Side-chain replacements in a nanobody designed against CyaY

The starting design was a nanobody modelled against the iron donor protein CyaY from Rhodospirillales, lying across several of the target's strands and the adjoining loops. Every structure and effect described here was computed rather than measured.

Target sequence: MDVNEFENLAQKTLEDLFEALDEAIGDVADVDFDNGILTVELDDGRQYIINKHTPNQEIWLSSPLSGAAHYAYGEAQVWTSTRGNEALKAVLAAEFKQITSRNIDLN

Starting nanobody: EVQLVESGGGLVQPGGSLRLSCAASGFSFEDFIAIGWVRRAPGKGEELVARIIPIIGLTSYADSVKGRFTISADISKNTAYLQMNSLRVEDTAVYYCARADGAYSTRVRYFDYWGQGTLVTVSS

Computed backbone of the complex, before any changes:
């Protein structure tokens, strides 16, 4: 996809994730979206970082639970792991369920 | 061997400016790490005043210094900087450069490598 399409799509994805996570867990975690970087700071100071990587047209995740992962937008209109089949939103929902004991819907 | 070497401290009047430097060796700013500036003042605890994750450009600041201090990094020089403007007597402290893992960098206790510190004195 061209750079402008990627930038708009990634920005929209991160904005939607911010709004959903802030609503779902913003009372027990510090959810922030600033300068194109989405962060979730846990009460123990561990931090999720989710940002776009324009050169590769990817969204990058740094997770204190699962480490680093890269996601590309596929034909199914889903951000999918470049090293497997995992969807970004499914990974985040599963990990935040583990952390918070809440069912989290990011779709 | 990981090393962090601070420089740029000194005596300055209130309202003045200083720029601190932190030259790093033994690791690369292209790694997923954070560089932080931590200050210790007599009779006070440690305060993480600013931190940066250079590879992604993520910065954050303590409320006490927002709008006055700016953290930056030059990846090619493996060097971080703290620009301190509008200095106040309360900013008098020893300033340490420190390193943490990028995912574990929001609290002082996560910083695992420390420089020797550079003294900043703000006095009329």
């Amino acid at each position: 996809m061209d750079v402008n399409e990627f930038e708009n799509l990634a920005q929209k994805t991160l904005e939607d994730l911010f709004e959903a996570l802030d609503e779902a867990i913003g009372d027990v975690a510090d959810v922030d979206f600033d300068n194109g970087i989405l962060t979730v700071e846990l009460d123990d100071g561990r931090q999720y970082i989710i940002n776009k990587h324009t050169p590769n047209q990817e969204i990058w995740l740094s997770s204190p639970l699962s480490g680093a992962a890269h996601y590309a937008y596929g034909e199914a209109q889903v951000w999918t792991s470049t090293r497997g089949n995992e969807a970004l939103k499914a990974v985040l929902a599963a990990e935040f369920k583990q952390i918070t004991s809440r069912n989290i819907d990011l779709n | 061997e990981v090393q962090l070497v601070e420089s740029g401290g000194g005596l300055v009047q209130p309202g003045g400016s200083l720029r601190l430097s932190c030259a790093a060796s033994g690791f690369s700013f292209e790694d997923f790490i954070a560089i932080g500036w931590v200050r210790r003042a007599p009779g006070k605890g440690e305060e993480l005043v600013a931190r940066i994750i250079p590879i992604i450009g993520l910065t954050s600041y303590a409320d006490s210094v927002k709008g006055r201090f700016t953290i930056s990094a030059d990846i090619s020089k493996n060097t971080a900087y703290l620009q301190m403007n509008s200095l106040r007597v309360e900013d008098t402290a020893v300033y340490y450069c420190a390193r943490a893992d990028g995912a574990y960098s929001t609290r002082v206790r996560y910083f695992d490598y420390w420089g020797q510190g550079t003294l900043v004195t703000v006095s009329s």

Residues are numbered sequentially along each chain, not by an antibody scheme. In CDR1, Phe32 rested on target Ile49 and Ser62. In CDR2, Leu58 covered target Ile37, Thr39 and Ile49, while Arg51 hydrogen-bonded to target Gln47. In CDR3, Ala103 paired backbone to backbone with that glutamine, and Tyr104 lay against target Arg46 and Pro64. Binder Thr106, Arg107, Arg109 and Tyr110 formed hydrogen bonds along the target backbone from Asp43 to Gly45. This design was the initial baseline.

The first replacement, I56V, shortened a CDR2 isoleucine that only grazed target Ile37, Ile49 and Asn51. Predicted affinity increased, and the design became the baseline. The valine settled against Ile37, and binder Ala103 gained contact with target Pro64, suggesting that the smaller side chain let the nanobody sit more snugly.

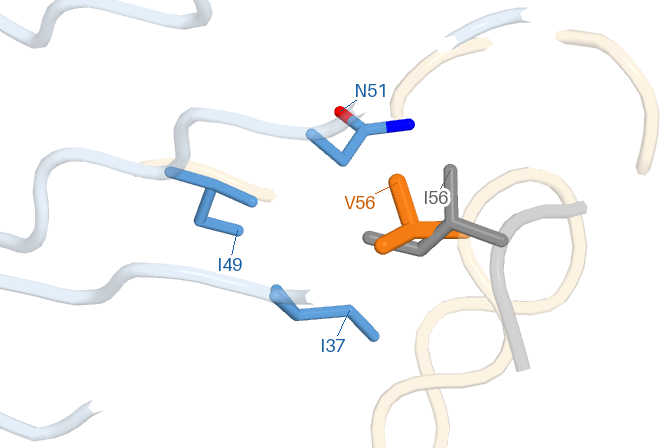
I56V with the old side chain in gray, the new one in orange, and target Ile37, Ile49 and Asn51 in blue. Each close-up shows one of several predicted models, with close polar atoms joined by dashes; only those that persist from model to model count as bonds in the text.

Y110L replaced a CDR3 tyrosine that hydrogen-bonded to the backbone of target Asp44 and lay against Gly45. Predicted affinity was essentially unchanged, and the baseline stood. Leucine lost the hydrogen bond but kept the Gly45 contact, while binder Ser105 and the backbone of binder Gly102 gained hydrogen bonds to target Gln47. Nonpolar packing may have mattered more than the lost bond, or the new bonds may have compensated.

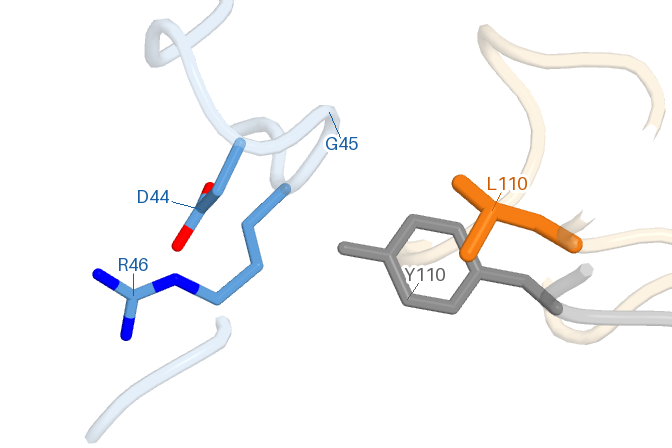
Y110L beside target Asp44, Gly45 and Arg46.

Thr106 in CDR3 nestled against target Glu41 and Gln47, hydrogen-bonding to Glu41 and the Gly45 backbone. T106H was strongly disfavored by the calculation. No reliable binding arrangement emerged, but an imidazole ring probably could not reproduce the close fit of a small hydroxyl-bearing side chain.

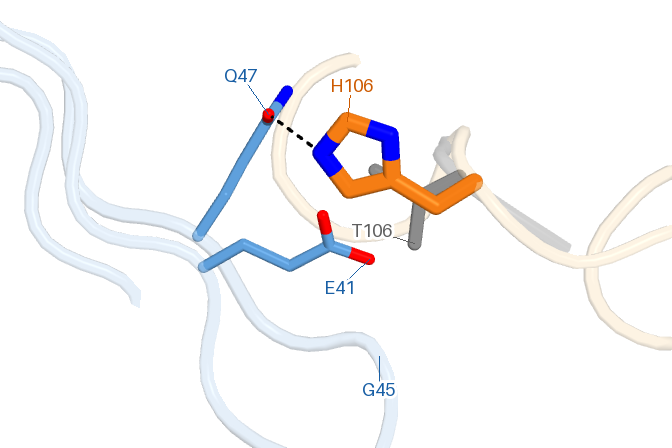
T106H among target Glu41, Gly45 and Gln47.

G57W put tryptophan in place of a CDR2 glycine that just brushed target Ile37. This design was predicted to bind worse. Despite its size, the indole made only the same marginal contact, so it may have cost the loop glycine's conformational freedom for nothing in return.

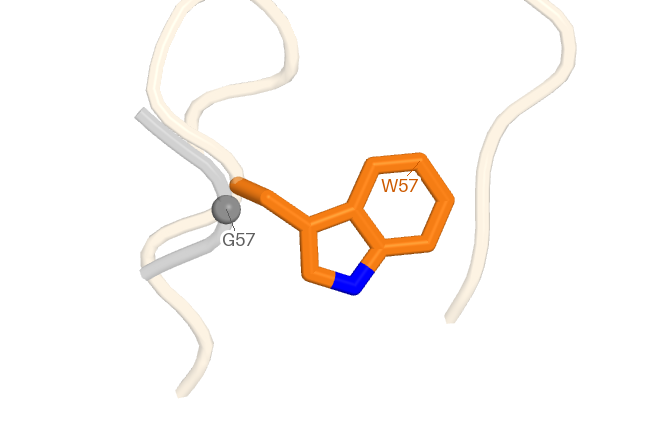
G57W, with no target residue near enough to draw.

With S105R, a CDR3 serine in faint contact with target Gln47 became arginine. Predicted affinity decreased sharply, and the nanobody could not be placed with confidence. Although the serine touched little, its position may have offered no room for a long, charged side chain.

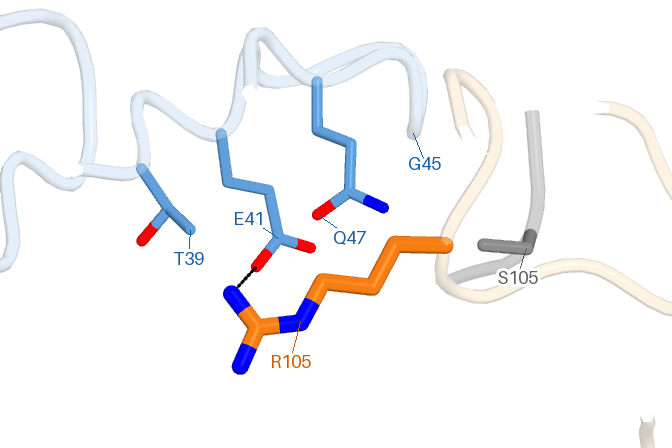
S105R near target Thr39, Glu41, Gly45 and Gln47.

T106R returned to the threonine that bonded to target Glu41 and the Gly45 backbone. The calculation disfavored it and left the pose uncertain. Arginine could in principle pair with the glutamate, but this result and the histidine one suggested that compact size counted for more than complementary charge.

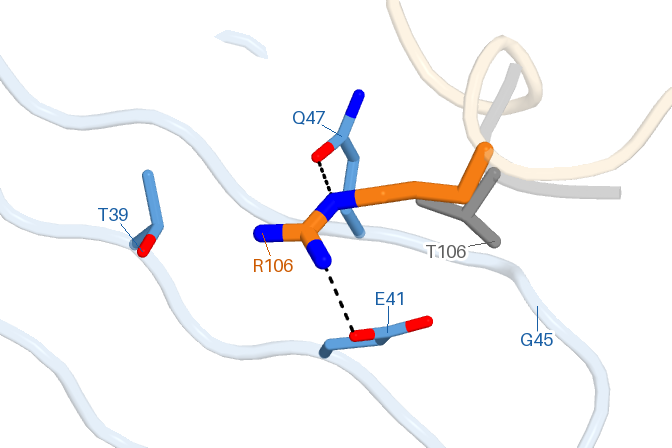
T106R with target Thr39, Glu41, Gly45 and Gln47.

In the baseline, Arg107 of CDR3 formed a salt bridge with target Glu41, hydrogen-bonded to the Asp43 backbone and leaned on Gly45. The R107Y design was predicted to bind worse. Its contacts could not be assigned reliably, but a neutral tyrosine cannot form a salt bridge, a likely source of the loss.

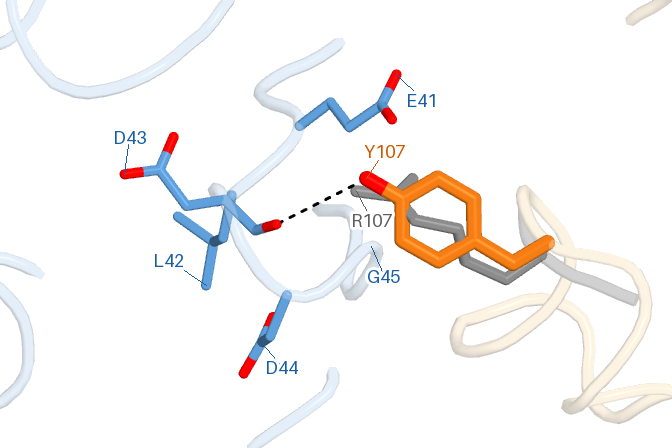
R107Y alongside target Glu41 through Gly45.

Y110E exchanged the tyrosine lying against target Asp44 and Gly45 for glutamate. A large decrease in predicted affinity followed, with no dependable pose. The replacement probably gave up useful nonpolar surface while bringing a negative charge toward an already acidic loop.

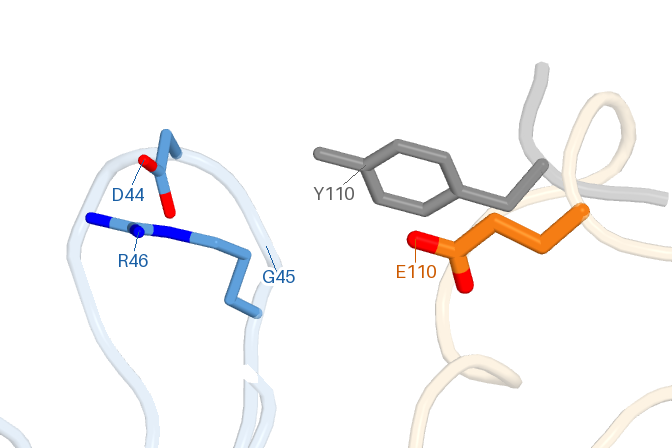
Y110E next to target Asp44, Gly45 and Arg46.

Y110H offered the same target residues a histidine in place of the tyrosine. This design was predicted to bind much worse, and its placement was unresolved. Aromatic character alone was apparently insufficient when the ring was smaller and more polar.

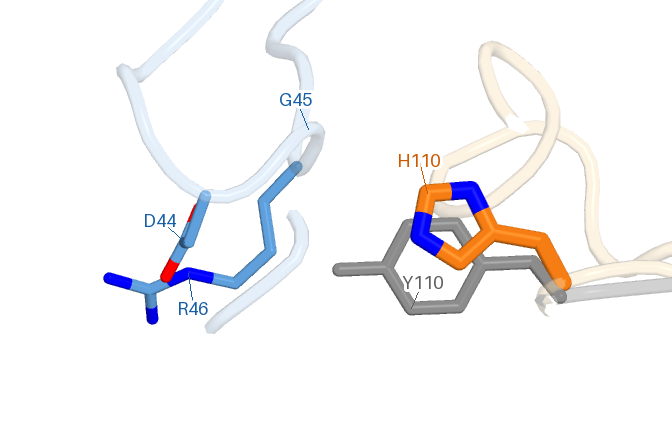
Y110H with target Asp44, Gly45 and Arg46.

R107H substituted histidine for the arginine paired with target Glu41. Predicted affinity decreased, and no trustworthy complex was obtained. Being shorter and mostly uncharged at neutral pH, histidine was presumably unable to engage both the glutamate and the target's loop backbone.

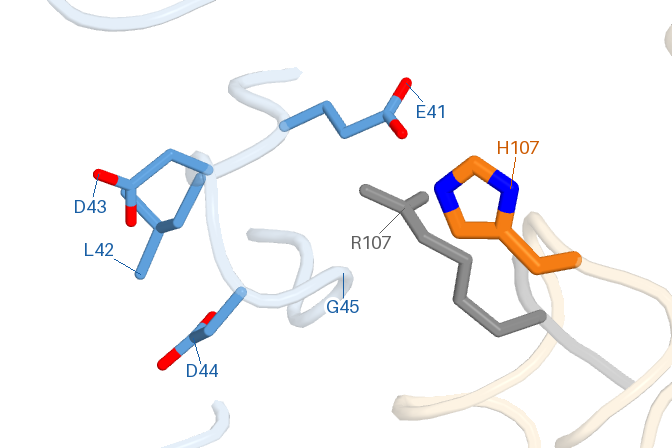
R107H beside target Glu41 through Gly45.

G57L placed leucine at the CDR2 glycine that skimmed target Ile37. It was disfavored by the calculation. Leucine found no lasting contact with the target, which, as with tryptophan, suggested that added bulk bought nothing where the loop was suited to glycine.

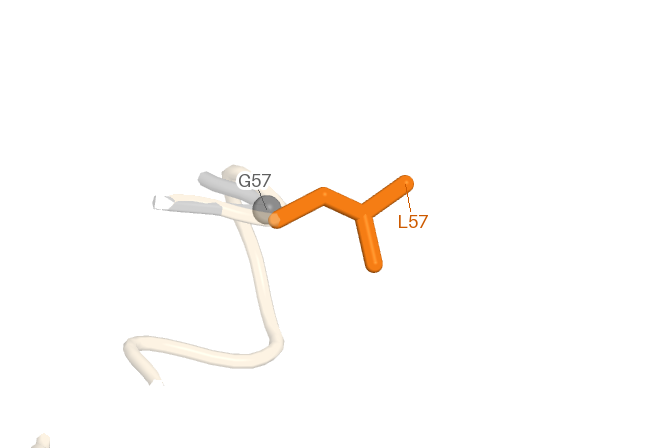
G57L, with no target residue within drawing range.

Y110R introduced arginine where tyrosine had met the backbone of target Asp44 and covered Gly45. Predicted affinity fell steeply, leaving no well-defined pose. Since both charges had now fared badly here, the loss of hydrophobic packing seemed a better explanation than charge repulsion alone.

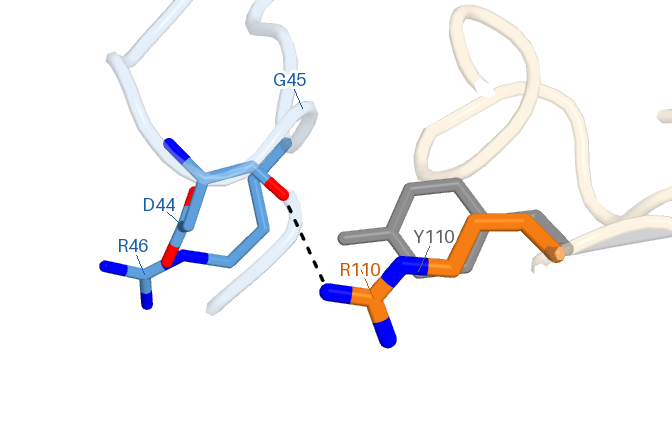
Y110R near target Asp44, Gly45 and Arg46.

R109K changed a CDR3 arginine that hydrogen-bonded to the backbone of target Asp44. The design was predicted to bind about as well as the baseline, which was retained. Lysine made no persistent target contact, implying that the arginine's hydrogen bond contributed little.

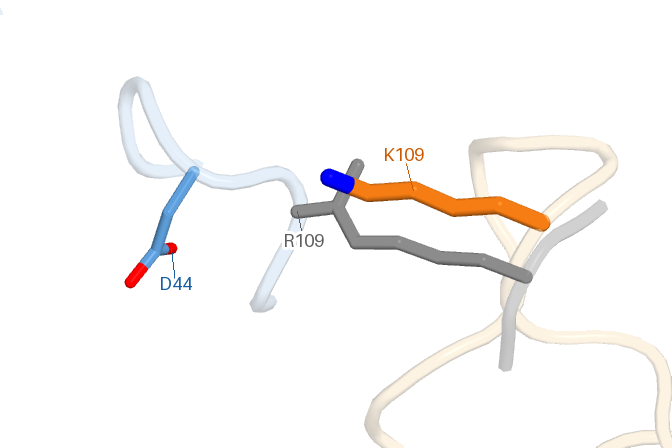
R109K beside target Asp44.

V56Y replaced the CDR2 valine resting on target Ile37. The calculation disfavored this design and gave no clear placement for it. Together with the preference for valine over isoleucine, this pointed to limited space at the position.

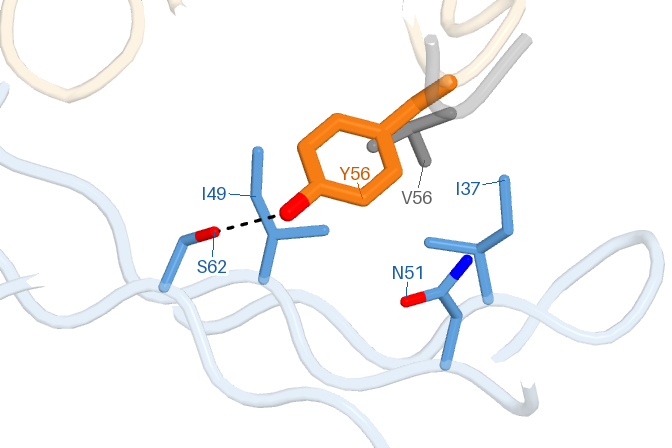
V56Y among target Ile37, Ile49, Asn51 and Ser62.

In Y110Q, glutamine took the place of the tyrosine contacting target Asp44 and Gly45. Predicted affinity decreased, and the binding geometry was uncertain. An amide can donate a hydrogen bond, but it probably lacked the nonpolar bulk that tyrosine and leucine shared.

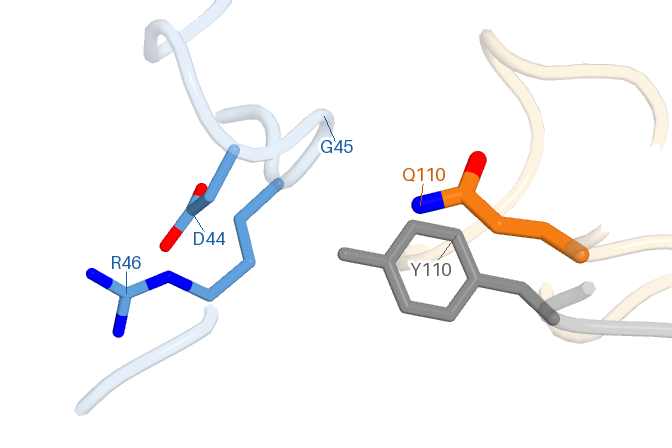
Y110Q alongside target Asp44, Gly45 and Arg46.

I33Q altered a CDR1 isoleucine that had no consistent contact with the target. The design was favored by the calculation and became the baseline, now I56V+I33Q. Glutamine made no stable target contact either, although binder Val56 gained packing against target Asn51. The benefit may have been indirect, as the contacts at position 33 did not explain it.

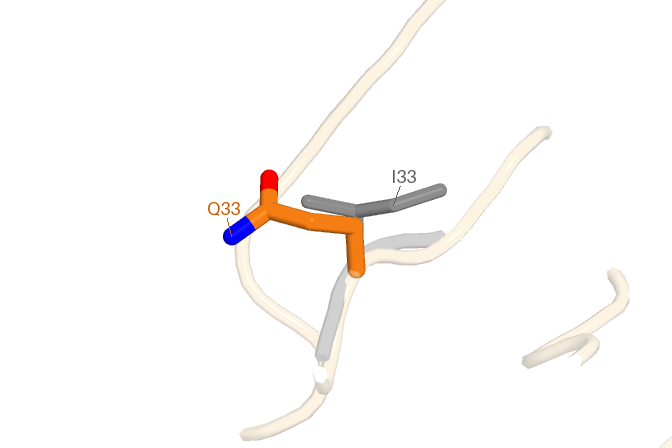
I33Q, with no target residue close enough to show.

E30D shortened an acidic CDR1 residue that likewise lacked a regular partner on the target. Predicted affinity increased, and the replacement was carried into the baseline. Aspartate did not engage the target itself, but nearby binder Phe32 gained contact with target Leu61. A small adjustment of CDR1 may have seated that ring better.

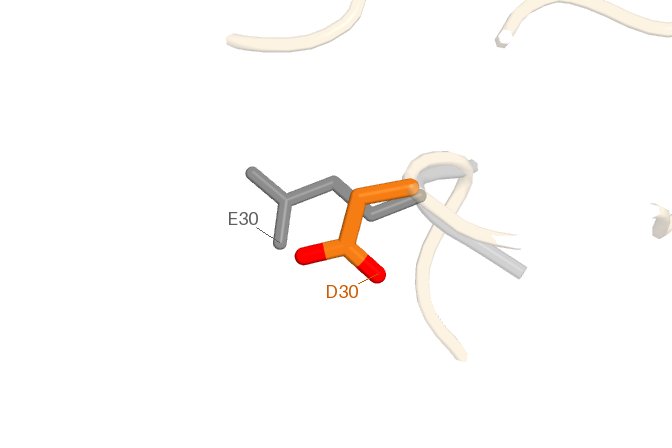
E30D, with no target residue near enough to appear.

By this point binder Arg107 hydrogen-bonded to the backbones of both target Asp43 and Asp44, besides pairing with Glu41 and touching Gly45. R107N was predicted to bind far worse. Asparagine scarcely reached Asp44, binder Arg109 and Tyr110 lost their bonds to that residue's backbone, and binder Thr106 lost its packing against target Gln47. The arginine thus appeared to hold the surrounding stretch of CDR3 in place.

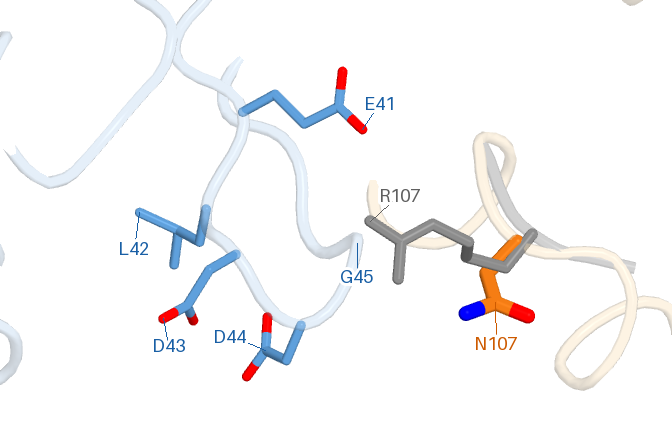
R107N with target Glu41 through Gly45.

Y110S put serine in place of the tyrosine bonded to the backbone of target Asp44 and resting on Gly45. The calculation strongly disfavored it. Serine kept no steady hold on the target, and binder Arg109 also lost its bond to the Asp44 backbone. A hydroxyl was apparently of little use without the reach and packing surface of the ring.

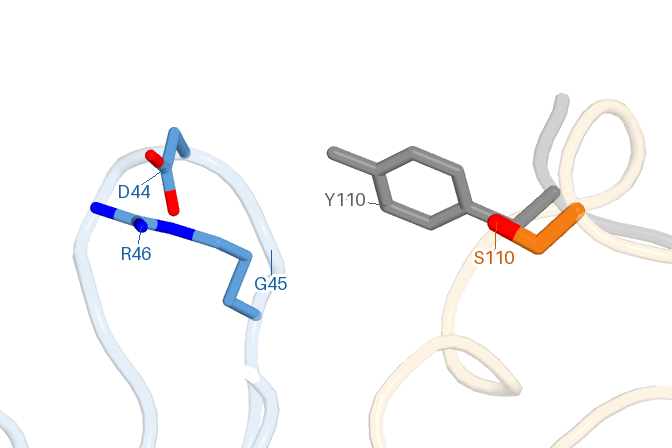
Y110S next to target Asp44, Gly45 and Arg46.

The best design overall was E30D+I33Q+I56V. It was predicted to bind far better than the starting nanobody, and its interface was modelled with confidence.

Final nanobody: EVQLVESGGGLVQPGGSLRLSCAASGFSFDDFQAIGWVRRAPGKGEELVARIIPIVGLTSYADSVKGRFTISADISKNTAYLQMNSLRVEDTAVYYCARADGAYSTRVRYFDYWGQGTLVTVSS

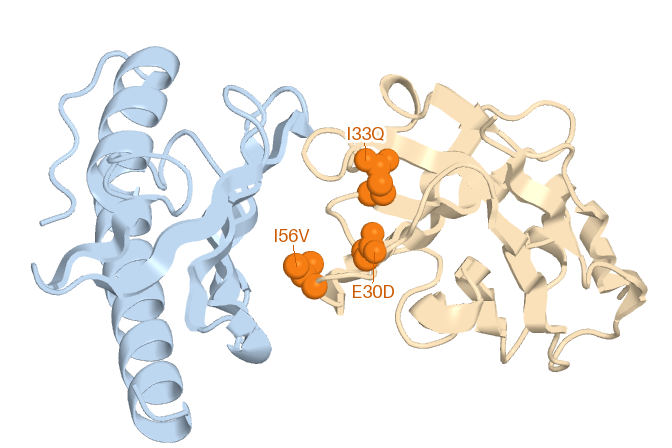
The final complex, with the target in pale blue, the binder in pale orange and the side chains that differ from the start as orange spheres.

Against this target, the predictions favored a binder that combined nonpolar packing on the strands with a polar grip on the acidic loop. In the final model, binder Phe32 lay against target Ile49, Trp60, Leu61, Ser62 and Ala68, and binder Leu58 covered target Ile37, Thr39 and Ile49. Binder Arg51 and Ala103 bonded to target Gln47, and binder Tyr104 met target Arg46 and Pro64. None of these binder positions was varied, so their importance was inferred from contacts alone.

Among the binder positions tested, the predictions favored a compact threonine at 106 and a long, positively charged arginine at 107, both engaging target Glu41 and the nearby backbone. Position 110 called for hydrophobic bulk, from tyrosine or leucine, against target Gly45, whereas 109 accepted lysine as well as arginine. Valine at 56, glycine at 57 and serine at 105 were preferred to the larger residues tried, and Asp30 and Gln33 helped without steady target contacts of their own. The changes to avoid were added bulk at 56, 57, 105 or 106, loss of the arginine at 107, and charged or strongly polar side chains at 110.